The target is a bacterial SpoVG family protein.

Target sequence: MPSIACRHQPPKGGRLTSTSRTVTRATNAQAKRSITVTIKITPNDKGNPPGKLADAELHFAEGPLDGLKLIGFGIWERRSGSGRNVTFPARQYNVNGERRSFALLRPVVDVTAQNKLREMILEAFQEYEAQAAIAS

Starting nanobody, numbered sequentially along the chain: DVQLVESGGGLVQAGGSLRLSCAASGFTVGDYPMYWGRQAPGKGREWVSGIFRIDSATAYAKSVKGRFTISRDNAKNTLYLQMNNLKPEDTALYYCARPKSTRSKAVYWGQGTQVTVSS

Backbone model:
Amino acid sequence: MPSIACRHQPPKGGRLTSTSRTVTRATNAQAKRSITVTIKITPNDKGNPPGKLADAELHFAEGPLDGLKLIGFGIWERRSGSGRNVTFPARQYNVNGERRSFALLRPVVDVTAQNKLREMILEAFQEYEAQAAIAS
Amino acid sequence: DVQLVESGGGLVQAGGSLRLSCAASGFTVGDYPMYWGRQAPGKGREWVSGIFRIDSATAYAKSVKGRFTISRDNAKNTLYLQMNNLKPEDTALYYCARPKSTRSKAVYWGQGTQVTVSS
């Protein structure tokens, strides 16, 4: 994924009609970037909504997302009791009167990329549970 | 049958190093997340470190981060904990653990190996 860069920051005073251009400099595009992600688990101790085991957040520690978090993941027990599922933060919308939603964090190329993140989030929840089991 | 056998503990002076091993049988180490825990004398057990299955990412308790390194060797089916710059408060029985299943909080764990850090 290489990226490209440019330009000057816009001024603050007054509204100008000029076509001045703000150049956004790509970071060291030739260097491999590392984005460290920590997964934070908040258990759903109150049982509401039913079936939700926990909420999860992605906390970023390096690169351009340093200091930011992405919220809105849910960890759910399947109705059959045969496993767990992760829901992603999603936007809801209507198409021809039908309610639809789609995840806000989507694959660019590798269609399995959501599955990898889902598994990472489930492992983080398993670690959370293991910490309690070890401490018991 | 799952077995976990820890070794490598001993007596060491503060500032020293030890490497703990956890020999696993009945499963492949690379197929599960694995953890180290410890129990200091007269204290409860605490989680120390973990290594994830998915990407082999590692996690550490705040008290050991920067000093301890978890790793595994799938060919030897063994989990390791490299402990550097040891402190007297690191004195504990150390044990490795594996979750029993994806649906349970419970873990398998071994009998542990004693680490004693003299001041």

Every structure and binding outcome here comes from prediction, and none from measurement.

Trial 1 makes the swap P33K in CDR1, and the predicted association with the target is strongly disfavored relative to the starting design. P33 only grazes target E123 and Q126, and with lysine there the binder cannot be placed reliably on the target. A positive charge might seem suited to the nearby glutamates, but the long side chain may not fit, or the loop may need proline's rigidity. The starting design remains the incumbent, the best design so far and the base for the next swap.

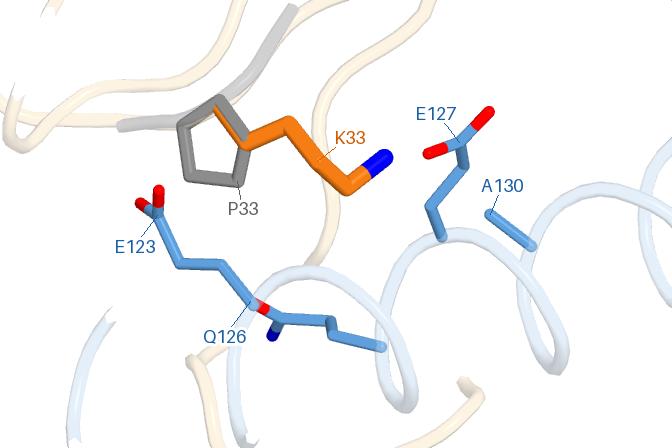
P33K laid onto the earlier pose, with the old side chain in gray, the new one in orange and target E123, Q126, E127 and A130 in blue. Dashes in these pictures mark polar contacts in a single prediction; the text counts only contacts that most of the models share.

Trial 2 puts A106K in CDR3, a swap predicted to be neutral for binding. A106 has no stable contact with the target, and the lysine just brushes target A133. The pose shifts, and binder R45 stops packing against target I134, with no clear net effect. The incumbent keeps its alanine.

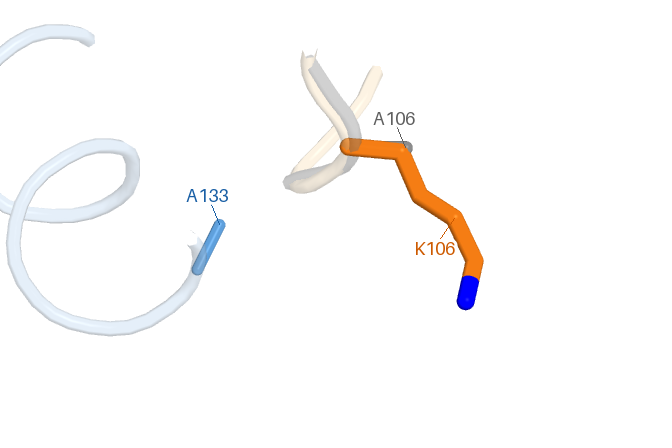
A106K beside target A133, with the old binder laid onto the new pose.

In trial 3, after F52R in CDR2, predicted binding improves. F52 rests against target E123 and E127, an aromatic ring between two acidic side chains. In a shifted pose, the arginine packs against target A124 and forms a salt bridge with E127. The likely benefit is a better charge match to this acidic stretch of helix. F52R is carried forward in the new incumbent.

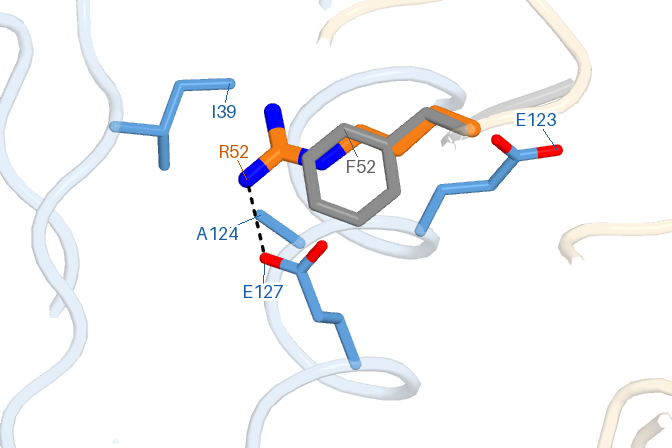
F52R with target I39, E123, A124 and E127, the old binder laid onto the new pose.

Trial 4 introduces R103K in CDR3, and the modelled association is on par with the incumbent's. R103 lies against G83 in a target loop, while the lysine touches both S82 and G83. Binder T102 loses its backbone hydrogen bond to target Q126. One long, positive side chain apparently serves as well as the other here, and the swap is not kept.

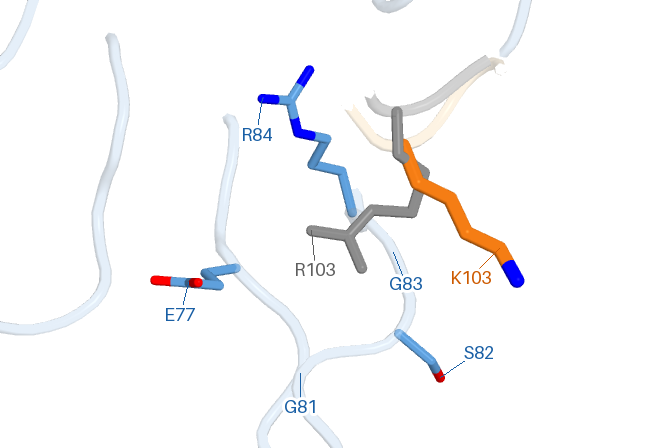
R103K near target E77, G81, S82, G83 and R84.

Trial 5 tests P99F in CDR3, which is computed to be detrimental to binding. P99 packs against target Q126, and the phenylalanine extends that contact to A130 and A133. Elsewhere, binder P33 gains packing against target E123, but binder W47 loses it with target E127, as does binder K105 with target E129. In this design the ring seems to gain its surface at the expense of other contacts. The incumbent stands.

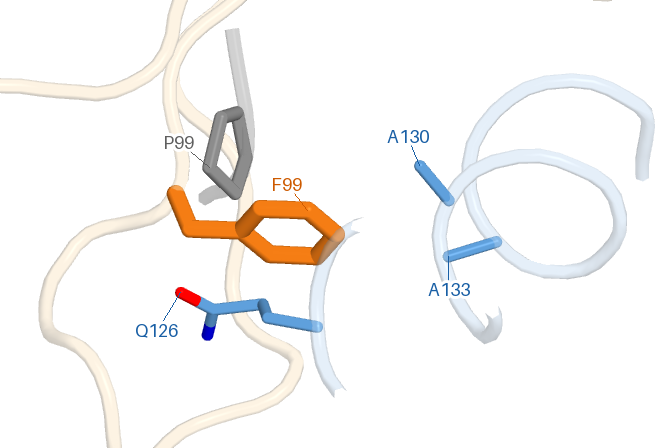
P99F with target Q126, A130 and A133.

With D31F in CDR1, trial 6 leaves predicted binding comparable. Neither the aspartate nor the phenylalanine holds a steady contact with the target, which probably explains why so large a change in chemistry matters so little. The incumbent retains D31.

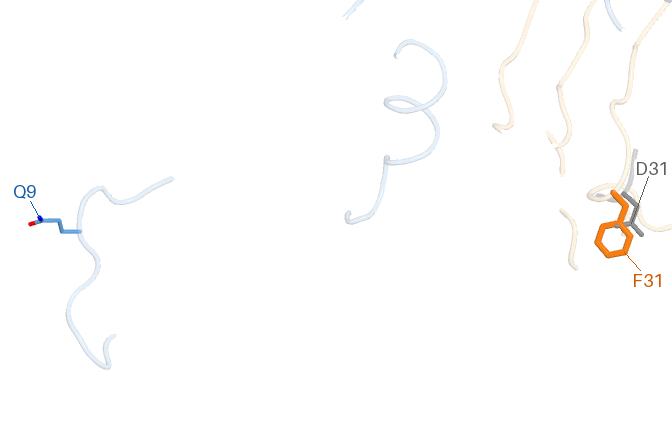
D31F shown with target Q9.

The binder in trial 7 carries T102S in CDR3, and its predicted association is level with the incumbent's. T102 makes a backbone hydrogen bond to target Q126, whereas the serine, in a shifted pose, only skims target R84 and Q126. Neither that bond nor threonine's methyl group appears to count for much. The swap is set aside.

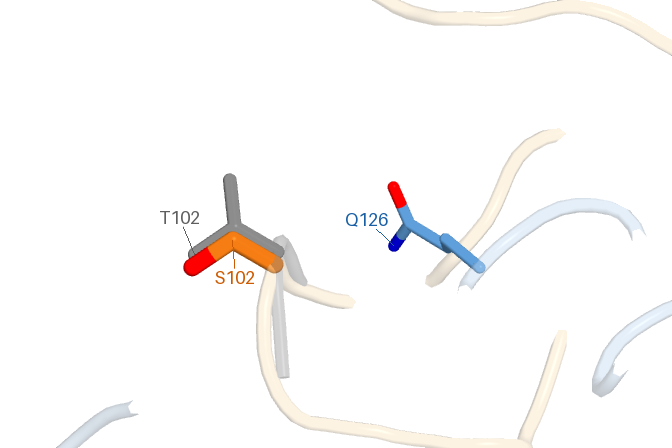
T102S beside target Q126.

Trial 8 makes Y35H in CDR1, a swap predicted to be severely detrimental to binding. Y35 spans target E127, A130 and I134, on successive turns of the helix. The histidine variant yields no dependable pose, so its contacts cannot be read. A smaller, more polar ring plausibly fails to cover the nonpolar surface of target A130 and I134. Y35 stays.

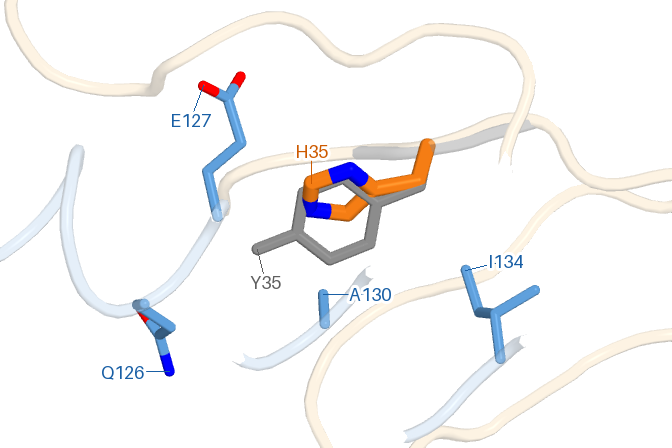
Y35H laid onto the earlier pose, with target Q126, E127, A130 and I134.

In trial 9, after G50K in CDR2, computed binding deteriorates sharply. G50 makes only glancing contact with target E127, and the lysine variant has no trustworthy placement. As at binder position 33, a nearby glutamate is not enough to make lysine welcome. Glycine may be needed because there is little room for a side chain here, and the incumbent keeps it.

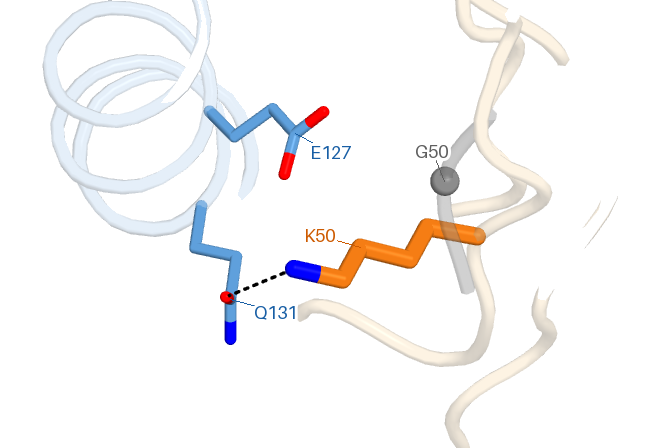
G50K with target E127 and Q131.

Trial 10 places P33E in CDR1, and the predicted association is disfavored relative to the incumbent. The glutamate packs against target E123 and Q126, which proline only grazes, but it also brings a negative charge close to E123. Repulsion may contribute, yet it cannot explain why lysine also fails. Together the two swaps suggest that this position prefers a compact, uncharged residue, or proline's backbone shape in particular. P33 is retained.

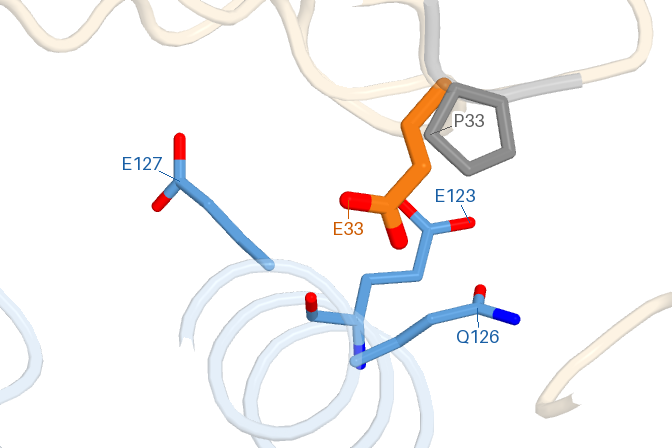
P33E among target E123, Q126 and E127.

Trial 11 tests V107L in CDR3, which is modelled as beneficial for binding. V107 scarcely reaches target I134, while leucine, one carbon longer, packs against it as the pose shifts. The extra reach probably improves the hydrophobic fit near the end of the target helix, without adding a polar group that would need a partner. V107L joins F52R in the incumbent.

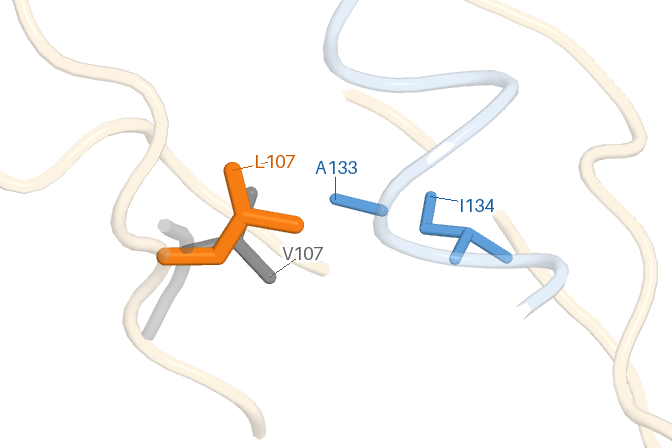
V107L with target A133 and I134, the old binder laid onto the new pose.

After T102P in CDR3, in trial 12, predicted binding remains comparable. Proline preserves the backbone hydrogen bond to target Q126, and binder R103 no longer sits close to the like charge of target R78, though that relief brings no clear gain. With serine and proline both tolerated, the side chain at binder position 102 seems to matter little. The incumbent is unchanged.

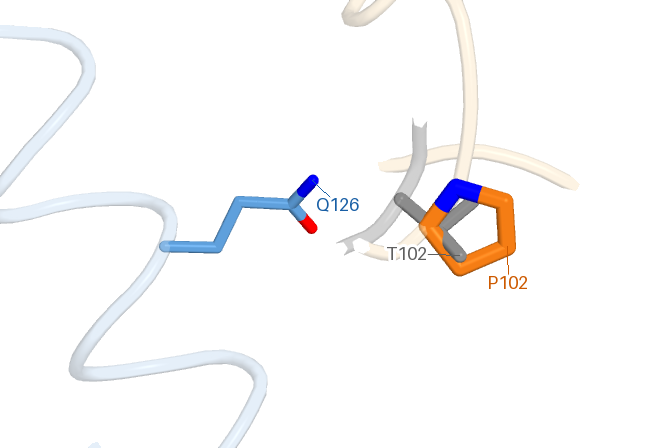
T102P beside target Q126.

Trial 13 introduces I54F in CDR2, and the computed association is less favorable than the incumbent's. Both residues pack against target E119, M120 and E123 and make a backbone hydrogen bond to E123. The pose shifts, however, and the losses appear far from the swap. Binder R45 loses its hydrogen bond to the backbone of target I134, binder W47 its packing against target E127, and binder W109 its packing against target I134. The bulkier ring may keep its own contacts only by displacing the rest of the nanobody. I54 stays.

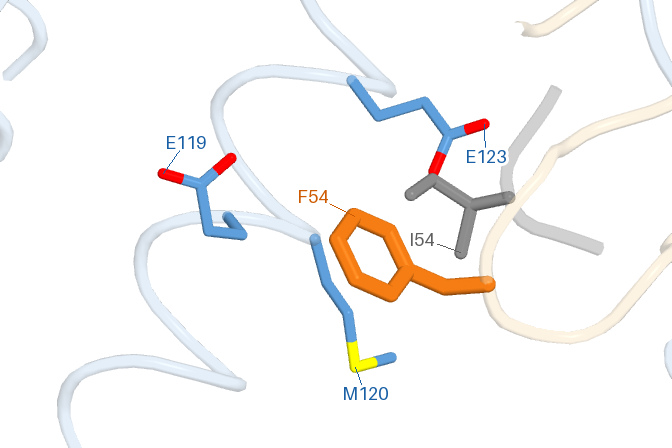
I54F with target E119, M120 and E123.

Trial 14 makes R53F in CDR2, which is predicted to be detrimental to binding. R53 forms salt bridges with target E119 and E123. Phenylalanine keeps the packing and the backbone hydrogen bond to E123 but cannot pair with either charge. In the shifted pose, binder R52 gains packing against target E123 and binder R103 moves away from target R78. These changes apparently do not repay the lost salt bridges, and the incumbent keeps R53.

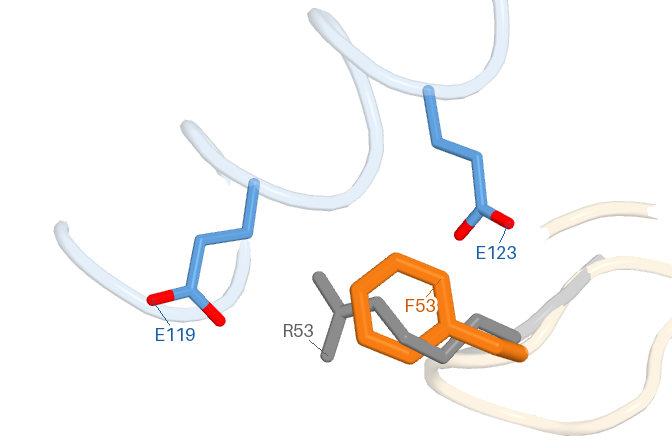
R53F with target E119 and E123.

In trial 15, with P99F made in CDR3 of the current incumbent, predicted binding improves. Where proline meets only target Q126, the ring now lies along Q126, E129, A130 and A133. The pose shifts, bringing binder W47 against target A130, binder R52 against target E123 and binder D55 against target M120. In exchange, R52 gives up its packing against target A124 and its salt bridge with E127, and binder S101 loses a backbone hydrogen bond to target Q126.

The same swap is unfavorable in trial 5, and the only sequence difference between the two backgrounds is V107L. The leucine plausibly lets the nanobody sit in a way that accommodates the ring, so a verdict on one swap can change after a change nearby. P99F is carried forward.

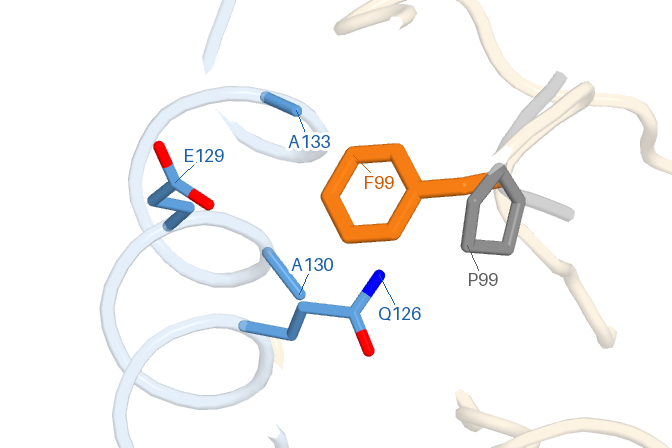
P99F with target Q126, E129, A130 and A133.

The binder in trial 16 carries D55W in CDR2, and its modelled association is disfavored relative to the incumbent. Tryptophan packs against target M120, as the aspartate does. Binder R52 regains its contact with target A124 and its salt bridge with E127, but binder R53 loses packing against target E123, and binder I54 against target K116. The large ring seems to disturb its neighbors without finding a new partner of its own. D55 is retained.

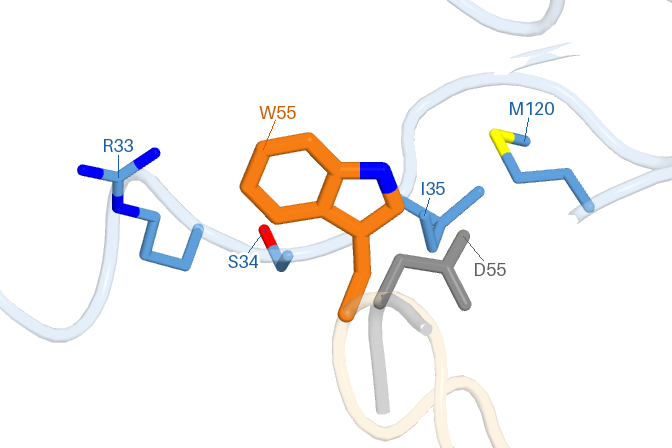
D55W with target R33, S34, I35 and M120.

Trial 17 tests I54N in CDR2, a swap computed to be severely detrimental to binding. In the incumbent, I54 packs against target K116, E119, M120 and E123 and makes a backbone hydrogen bond to E123. Asparagine holds none of these contacts. Binder W47 also comes away from target E127, and binder D55 from target M120, although binder R52 recovers target A124 and the E127 salt bridge. A small polar amide is probably a poor match for methionine and the aliphatic stems of the charged residues around it. Taken with I54F, this suggests a need for a hydrophobic side chain of moderate size. The incumbent stands.

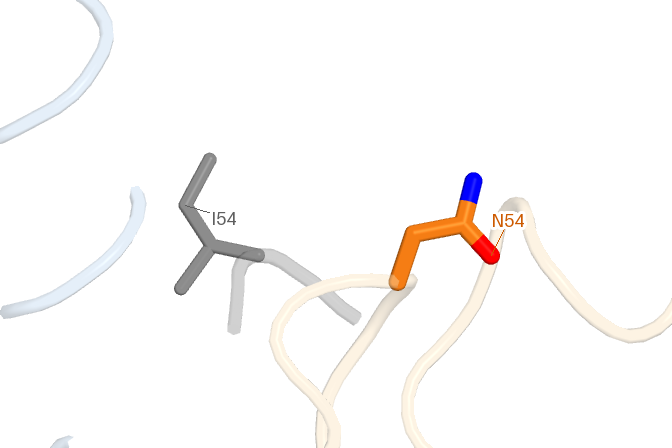
I54N, with the old binder laid onto the new pose and no target residue near enough to be drawn.

The best design of the series carries F52R, P99F and V107L. It is predicted to bind far better than the starting design, and its interface is modelled with confidence.

Its sequence: DVQLVESGGGLVQAGGSLRLSCAASGFTVGDYPMYWGRQAPGKGREWVSGIRRIDSATAYAKSVKGRFTISRDNAKNTLYLQMNNLKPEDTALYYCARFKSTRSKALYWGQGTQVTVSS

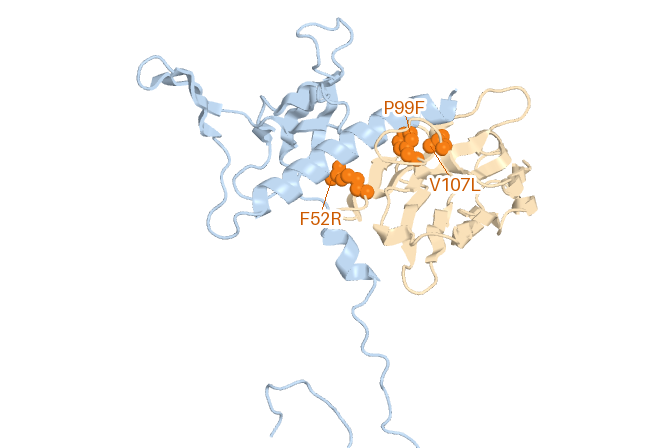
The whole final complex, with the target in pale blue, the binder in pale orange and the side chains changed by F52R, P99F and V107L as orange spheres.

The predictions favor a binder that follows the target's C-terminal helix, from K116 to the chain end, and matches its changing chemistry. Over the acidic stretch they favor arginine at binder position 53, paired with target E119 and E123, and arginine over phenylalanine at 52. The salt bridge from R52 to target E127 appears dispensable, since the best design lacks it and two poorer variants restore it. Binder position 54 does best with a medium-sized aliphatic side chain, isoleucine, against target M120 and its neighbors.

Toward the less polar end of the helix, around target A130, A133 and I134, the predictions favor aromatic and hydrophobic cover: tyrosine at binder position 35, leucine at 107 and, with that leucine present, phenylalanine at 99. The binder's framework residues R45, W47 and Y95 also pack against target I134, and R45 hydrogen-bonds to the backbone of target I134 and S136, though no trial varies these three.

The swaps tried at binder positions 31, 102, 103 and 106 make little predicted difference. What the predictions disfavor in the binder is a long charged residue at 33, lysine at 50, histidine at 35, phenylalanine in place of the charge at 53, a bulkier or polar residue at 54, and tryptophan at 55.